How does a small protein grip a surface that mixes an exposed strand edge, greasy patches and charged loops? Polar groups that give up water need new partners, and nonpolar side chains must fit their surroundings. The target here is a putative restriction endonuclease domain-containing protein from Thermomonosporaceae. All structures and binding changes below are a computational model's predictions, not experimental observations.

Target sequence: MTMVDHVGRMSLPDTAYNMWTRGELDDFVHAPEGHRVEVIEGEIVVSPAPVVAHGNIVHHITRAMERAAFADPSFPWSARQMTNLSLLGIEQGYIPDLVVAEEHVFESAGEAEQMYLVADEIEMVVEVTSKDGAVYDRPPAEGRALRKPSKWSGYARVEIPYYLLVDRSPKIASTRLYSIPDAGTGAYLHSDTWAFGETVRLPEPFGVEIDTRRWTAWKD

Starting binder, 67 residues: MDEYEVQIGNYKFQLLDDGELMITDKNKSSDSPNGFIRIKILKYDDDKEREKYAISLFERLAEKVKK

Backbone model:
């Protein structure tokens, strides 16, 4: 023990989620530039900026959605990065790699100067894994010996219809589209899977193809 | 990274080797949302940068405990 000679009263702030909703949490944890701060099942999770290969995947998905919107004026979906997403009913605050909703949702929130969106208007979320953070993106491991916080479970609990998980782990190296959320169990009841290199075919209501030939797994 | 633990009055400060920083108020229930703060600091490849940040944050939060 090197520095504290005295014990004083530590004033704990509001809950992490409440601080997150007010944009106060980054400063509280002195988050380094480029880091993301999320609240996952009561934990404050500080993540470094992702590597270029991660961002390339996010860009490829965004581009596929935008191509569909350009080709068909009736295609209503927009994919957005850097969007705070509040899972209000379970008091969690995430920053998904992409949020997919009808374009008017983003336009209205922008006009209102909102700091975050809420789950009710979101049709799909996308997460691309990183080595240390991948556990938060995946379904909880089977069994009950050591359950970790899970965004997959959070998304299902707030009934976001689709969760697209791009898992860059070399043991997995695949894209999974989870669907049919069950709020009671916090689980998605259905999934489709494509290996890296296969064309991902998102079903209705999207009807979008995503070329994954250049997607890479991280090195162990 | 190395682990650290210190007791400062009614507070227990822990920094674990996986980047978890936890501050527990021993006067409150472990189930109380105001009884502890849990911060998980993720890394990409450089555990030294994570450790530097984690120790700095640990020290800053510990300074808020003053007489």

Each variant is compared with the working design, the best so far. Residues belong to the binder unless marked as the target's.

Problem: A variant changes N to S at position 34, E to A at 49, R to I at 60 and K to E at 64. Loop residue N34 grazes target residues 12 to 15. In the helix, R60 rests on target H30, while E49 and K64 lack steady contacts. Does this undermine the starting design?

Solution: No, it is predicted to build on it, and becomes the working design. I60 keeps target H30, now joined by Y53 and L57, although R50 loses its salt bridge to target D132. Closer helix packing may help, but no single mutation can be credited.

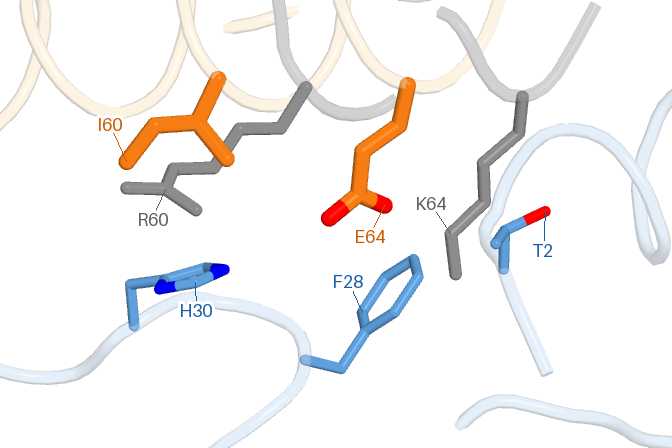
K64E and R60I near target T2, F28 and H30, with old side chains gray, new ones orange and target residues blue. In every panel, a dashed line is a polar contact in that particular model; the text counts only contacts that most of the models share.

Problem: Take I to L at position 39, L to Q at 42 and D to L at 45. Strand residue I39 touches target V29 and I44. In the following loop, L42 nestles among target V45, S47, D132 and Y136, and D45 forms a salt bridge with target K131. Should these mutations be avoided?

Solution: Yes, predicted binding drops sharply. The model finds no reliable placement, so blaming the lost leucine or charge pair is only inference.

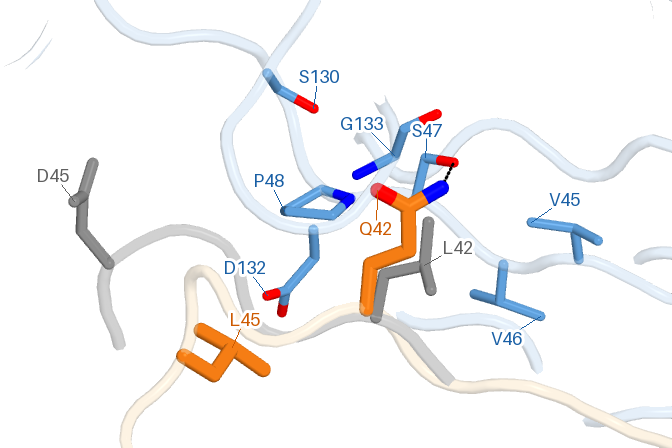
L42Q and D45L beside target V45 to P48, S130, D132 and G133.

Problem: Consider F to I at position 13, S to D at 32 and D to E at 47. These strand, loop and helix positions have no steady target contact. Is this a gain or a loss?

Solution: Seemingly a gain in predicted binding, and all three mutations enter the working design. The new residues also stay off the target. Y44 gains contact with target K131 and K40 loses target V45, which hardly explains the improvement.

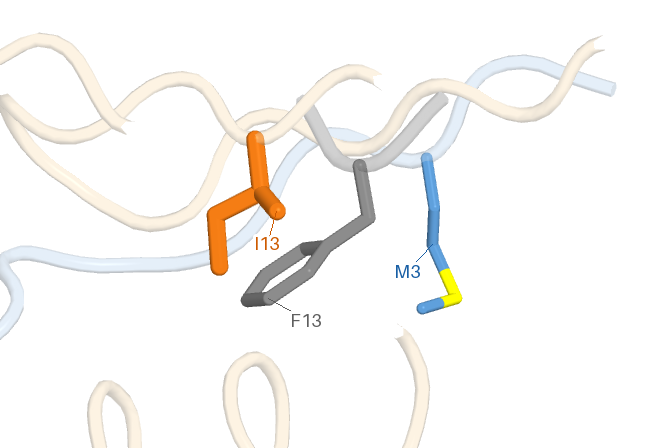
F13I with target M3.

Problem: Change I to K at position 39, L to Y at 42, Y to S at 44 and K to H at 66. I39 and L42 hold their nonpolar contacts, and loop residue Y44 lies against target P48 to P50, S130 and K131. K66 makes no lasting contact. How is the thermodynamic favourability of binding affected?

Solution: It is predicted to fall steeply, and no dependable complex emerges. Plausibly, lysine brings charge into a greasy patch, tyrosine crowds position 42, and serine cannot cover what the ring did.

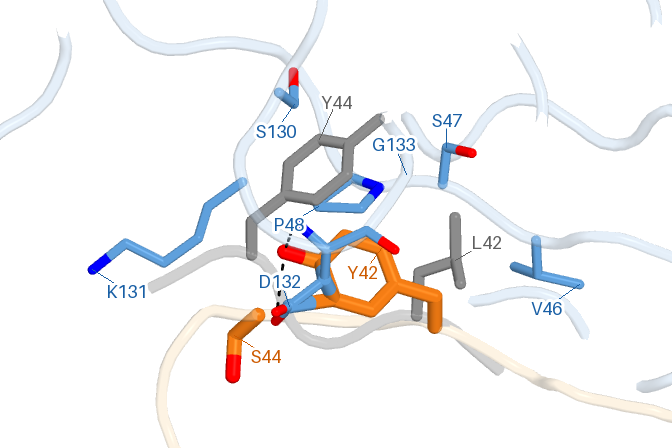
L42Y and Y44S among target V46 to P48 and S130 to G133.

Problem: Try D to N at position 45, R to N at 50 and E to H at 64. D45 pairs with target K131, while R50 and E64 only skim target D132 and H30, respectively. Does this undermine the working design?

Solution: Yes, severely, the model predicts. None of the new residues holds a contact, and Y44 leaves target P50 and K131. Asparagine resembles aspartate but lacks its charge, so the missing salt bridge may loosen the loop.

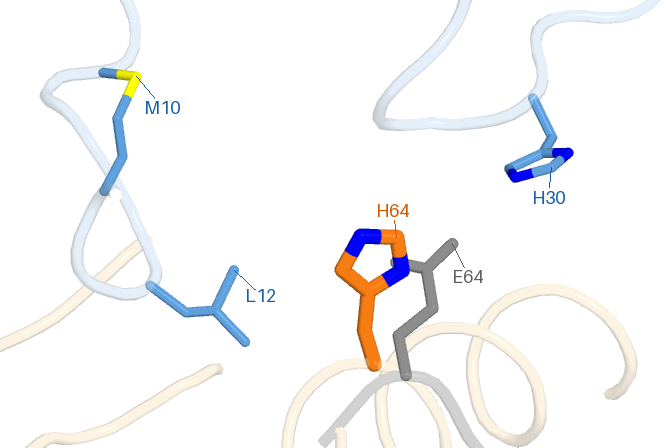
E64H with target M10, L12 and H30.

Problem: A variant has Y to F at position 11, L to F at 57 and V to I at 65. Strand residue Y11 covers target M10 to L12 and hydrogen-bonds to the backbone there. L57 touches target V29 and H30, and V65 grazes target M10. Should this set be avoided?

Solution: Yes, computed binding drops a long way. F11 keeps the packing without the hydrogen bonds, F57 trades target H30 for F28, and I65 meets target V7 and M10. Y44 loses its backbone bond to target D132, so bulkier helix residues may be unsettling the distant loop.

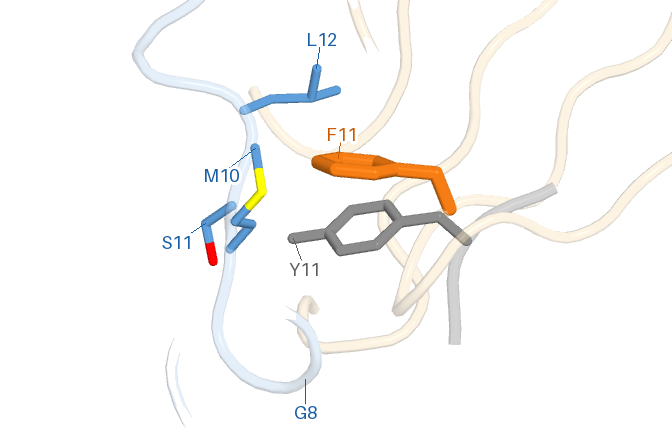
Y11F against target G8 and M10 to L12.

Problem: Take G to Q at position 9, Y to R at 11, L to I at 42 and R to N at 50. G9 has no steady partner, Y11 lies along target M10 to L12, L42 sits by target V45 and Y136, and R50 skims target D132. Gain or loss?

Solution: Seemingly a large loss in modelled binding. R11 shifts toward target G8, N50 hydrogen-bonds to target H35, and I42 gains neighbours but leaves target Y136. The D45 salt bridge disappears. Isoleucine branches closer to the backbone than leucine and may distort this loop.

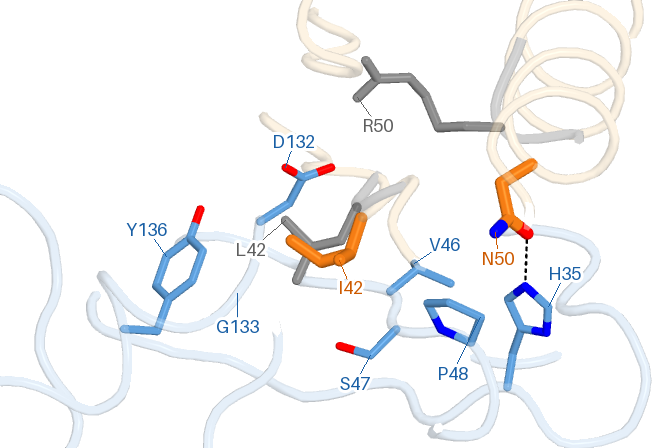
L42I and R50N with target H35, V46 to P48, D132, G133 and Y136.

Problem: Change I to K at position 8, K to I at 40, L to P at 42 and L to S at 57. I8 has no steady contact. K40 bonds backbone to backbone with target I44 and V46, as L42 does with the latter. L57 rests on target V29 and H30. What happens to the favourability of binding?

Solution: It goes far down in the prediction. I40 preserves the strand pairing, but proline has no amide hydrogen, and position 42 loses its backbone bond. S57 swaps packing for a hydrogen bond to target V29. Both losses probably contribute.

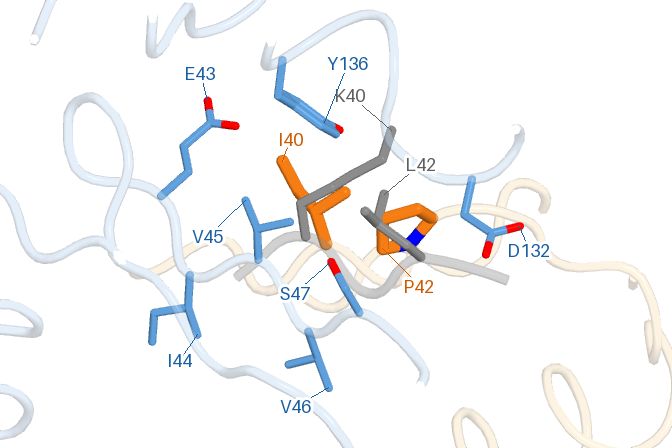
L42P and K40I beside target E43 to S47, D132 and Y136.

Problem: Consider Y to L at position 11, R to I at 38 and L to D at 42. Y11 bonds to target M10 and S11, R38 touches target E43 and pairs with target I44, and L42 lies between target V45 and Y136. Does this undermine the working design?

Solution: Yes, predicted binding weakens. L11 packs without hydrogen bonds, and I38 preserves the old contacts. D42 keeps its backbone bond but packs only on target D132, another acid. Losing leucine's fit is a likely cost.

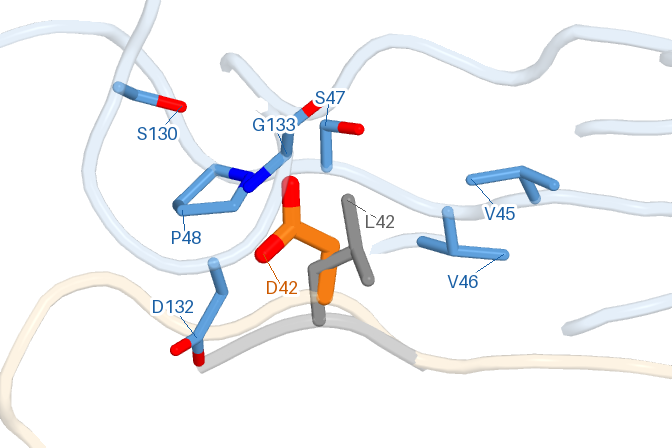
D42 replacing L42 near target V45 to P48, S130, D132 and G133.

Problem: Try Y to M at position 11, L to M at 57, I to Q at 60 and K to M at 66. Y11 covers target M10 to L12, L57 and I60 share target H30, and K66 has no steady partner. Should these be avoided?

Solution: Not necessarily; they are predicted to be neutral, and the working design stays. M11 packs on target M10 and L12, M57 retains target V29, and Q60 hydrogen-bonds to target H30. Flexible methionine seems able to supply enough nonpolar surface.

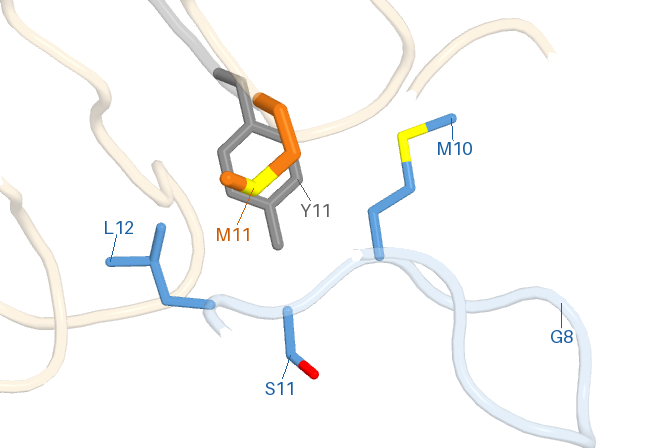
Y11M with target G8 and M10 to L12.

Problem: A variant has I to S at position 8, Y to F at 11, I to L at 39 and E to R at 64. I8 lacks a steady contact, Y11 bonds to target M10 and S11, I39 touches target V29 and I44, and E64 skims target H30. Is it a gain or a loss?

Solution: Seemingly neither; the prediction is a wash, so nothing is carried forward. F11 keeps its packing and L39 adds target V46. Both mutations appeared in earlier heavy losses, which suggests that their companions mattered more there.

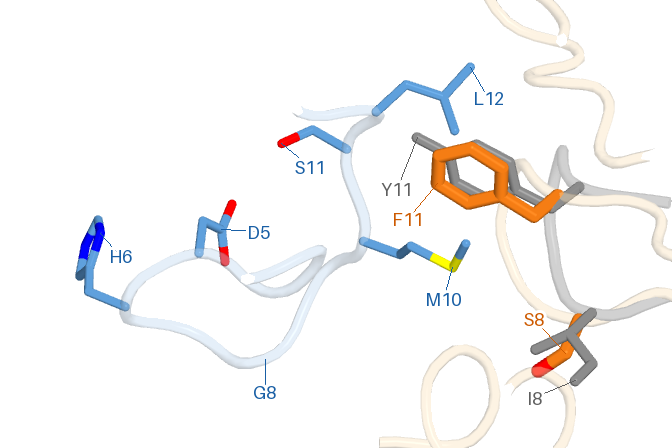
Y11F and I8S near target D5, H6, G8 and M10 to L12.

Problem: Take Y to T at position 11, I to D at 37 and K to E at 40. Y11 covers target M10 to L12, strand residue I37 touches target L12, P13 and F28, and K40 pairs with the target strand. How does the favourability of binding respond?

Solution: It is computed to go down, and the binder shifts. T11 scarcely reaches target M10, and D37 loses contact. E40 forms a salt bridge with target K148 but sits near the like-charged target E43. The new bridge apparently cannot repay the lost packing.

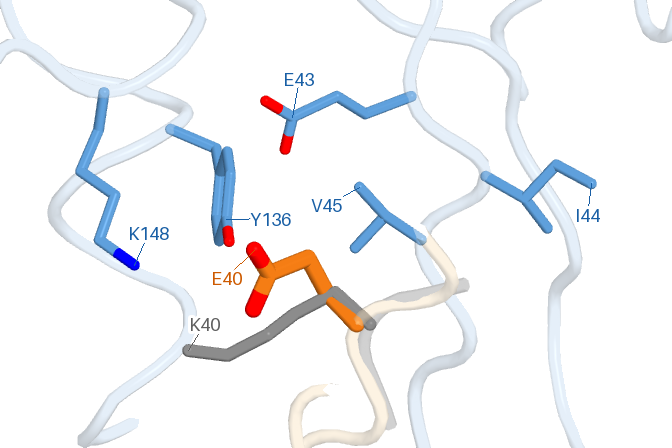
K40E with target E43 to V45, Y136 and K148.

Problem: Change F to M at position 36, R to A at 38, D to V at 45 and L to I at 61. F36 and L61 graze target L12 and F28, respectively. R38 leans on target E43, and D45 pairs with target K131. Does this undermine the working design?

Solution: Yes, by the model's estimate. A38 keeps only its backbone bond, V45 cannot form the salt bridge, and L42 and Y44 shed contacts. This again suggests that aspartate steadies the loop.

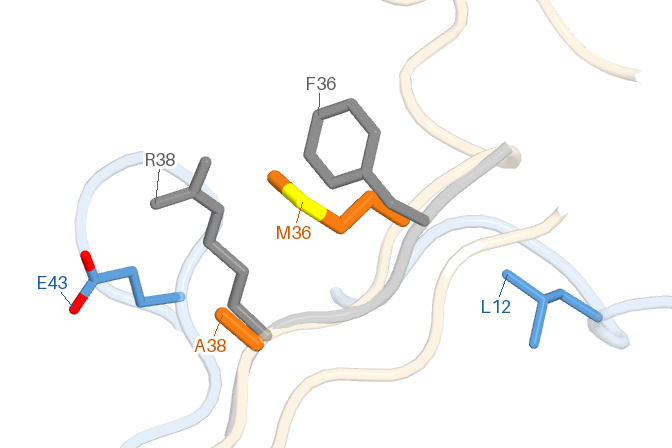
R38A and F36M with target L12 and E43.

Problem: Consider G to E at position 9, I to M at 39, Y to S at 53 and I to H at 60. G9 has no steady contact, I39 touches target V29 and I44, and I60 rests on target H30. Helix residue Y53 hydrogen-bonds to target V29 and packs against target H30, P32 and V46. Should this combination be avoided?

Solution: Yes, predicted binding falls heavily. M39 and H60 keep the old partners, but S53 reaches nothing steadily, and Y44 loses its bond to target D132. The missing ring at 53 is the likeliest cause.

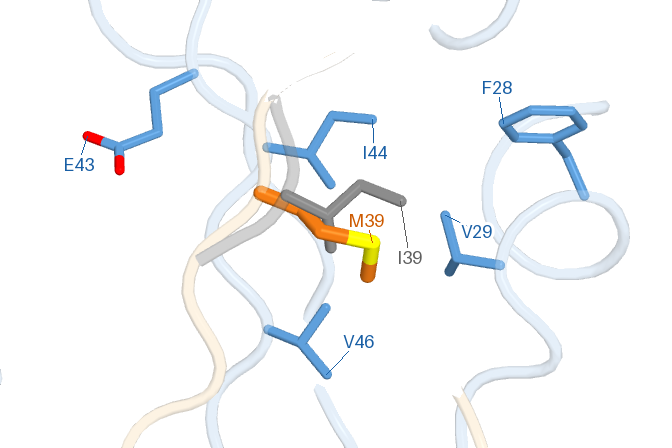
I39M among target F28, V29, E43, I44 and V46.

Problem: Try I to V at position 39, L to V at 42, L to M at 57 and L to V at 61. I39 and L57 share target V29, L42 touches target V45 and Y136, and L61 grazes target F28. Gain or loss?

Solution: Seemingly a large predicted loss, with no trustworthy bound arrangement. M57 was tolerated earlier, so the shorter valines may be leaving gaps.

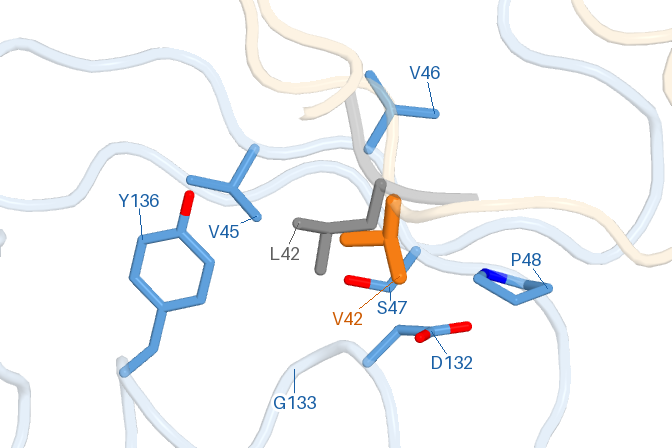
L42V beside target V45 to P48, D132, G133 and Y136.

The best design overall is the third variant, which combines its own mutations with those of the first. It is predicted to bind far better than the start, with a confidently modelled interface.

Final sequence: MDEYEVQIGNYKIQLLDDGELMITDKNKSSDDPSGFIRIKILKYDDEKAREKYAISLFEILAEEVKK

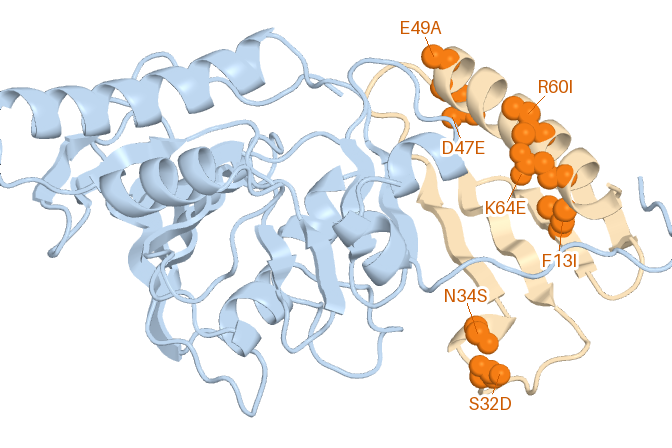
The final complex, with the target pale blue, the binder pale orange and side chains that differ from the start as orange spheres.

The predictions favor a binder whose backbone at 38, 40 and 42 pairs with target I44 and V46, supported by nonpolar side chains: isoleucine at 37, and isoleucine or leucine at 39. In the loop they favor leucine at 42, tyrosine at 44 and aspartate at 45, facing target K131. The helix suits tyrosine at 53, leucine or methionine at 57, and isoleucine or glutamine at 60, against target V29 and H30. Position 11 accepts tyrosine, phenylalanine or methionine.

They disfavor replacing L42, removing the charge at 45, shrinking either tyrosine at 44 or 53, and charging 37 or 39. Because mutations always come in groups here, each preference remains an inference.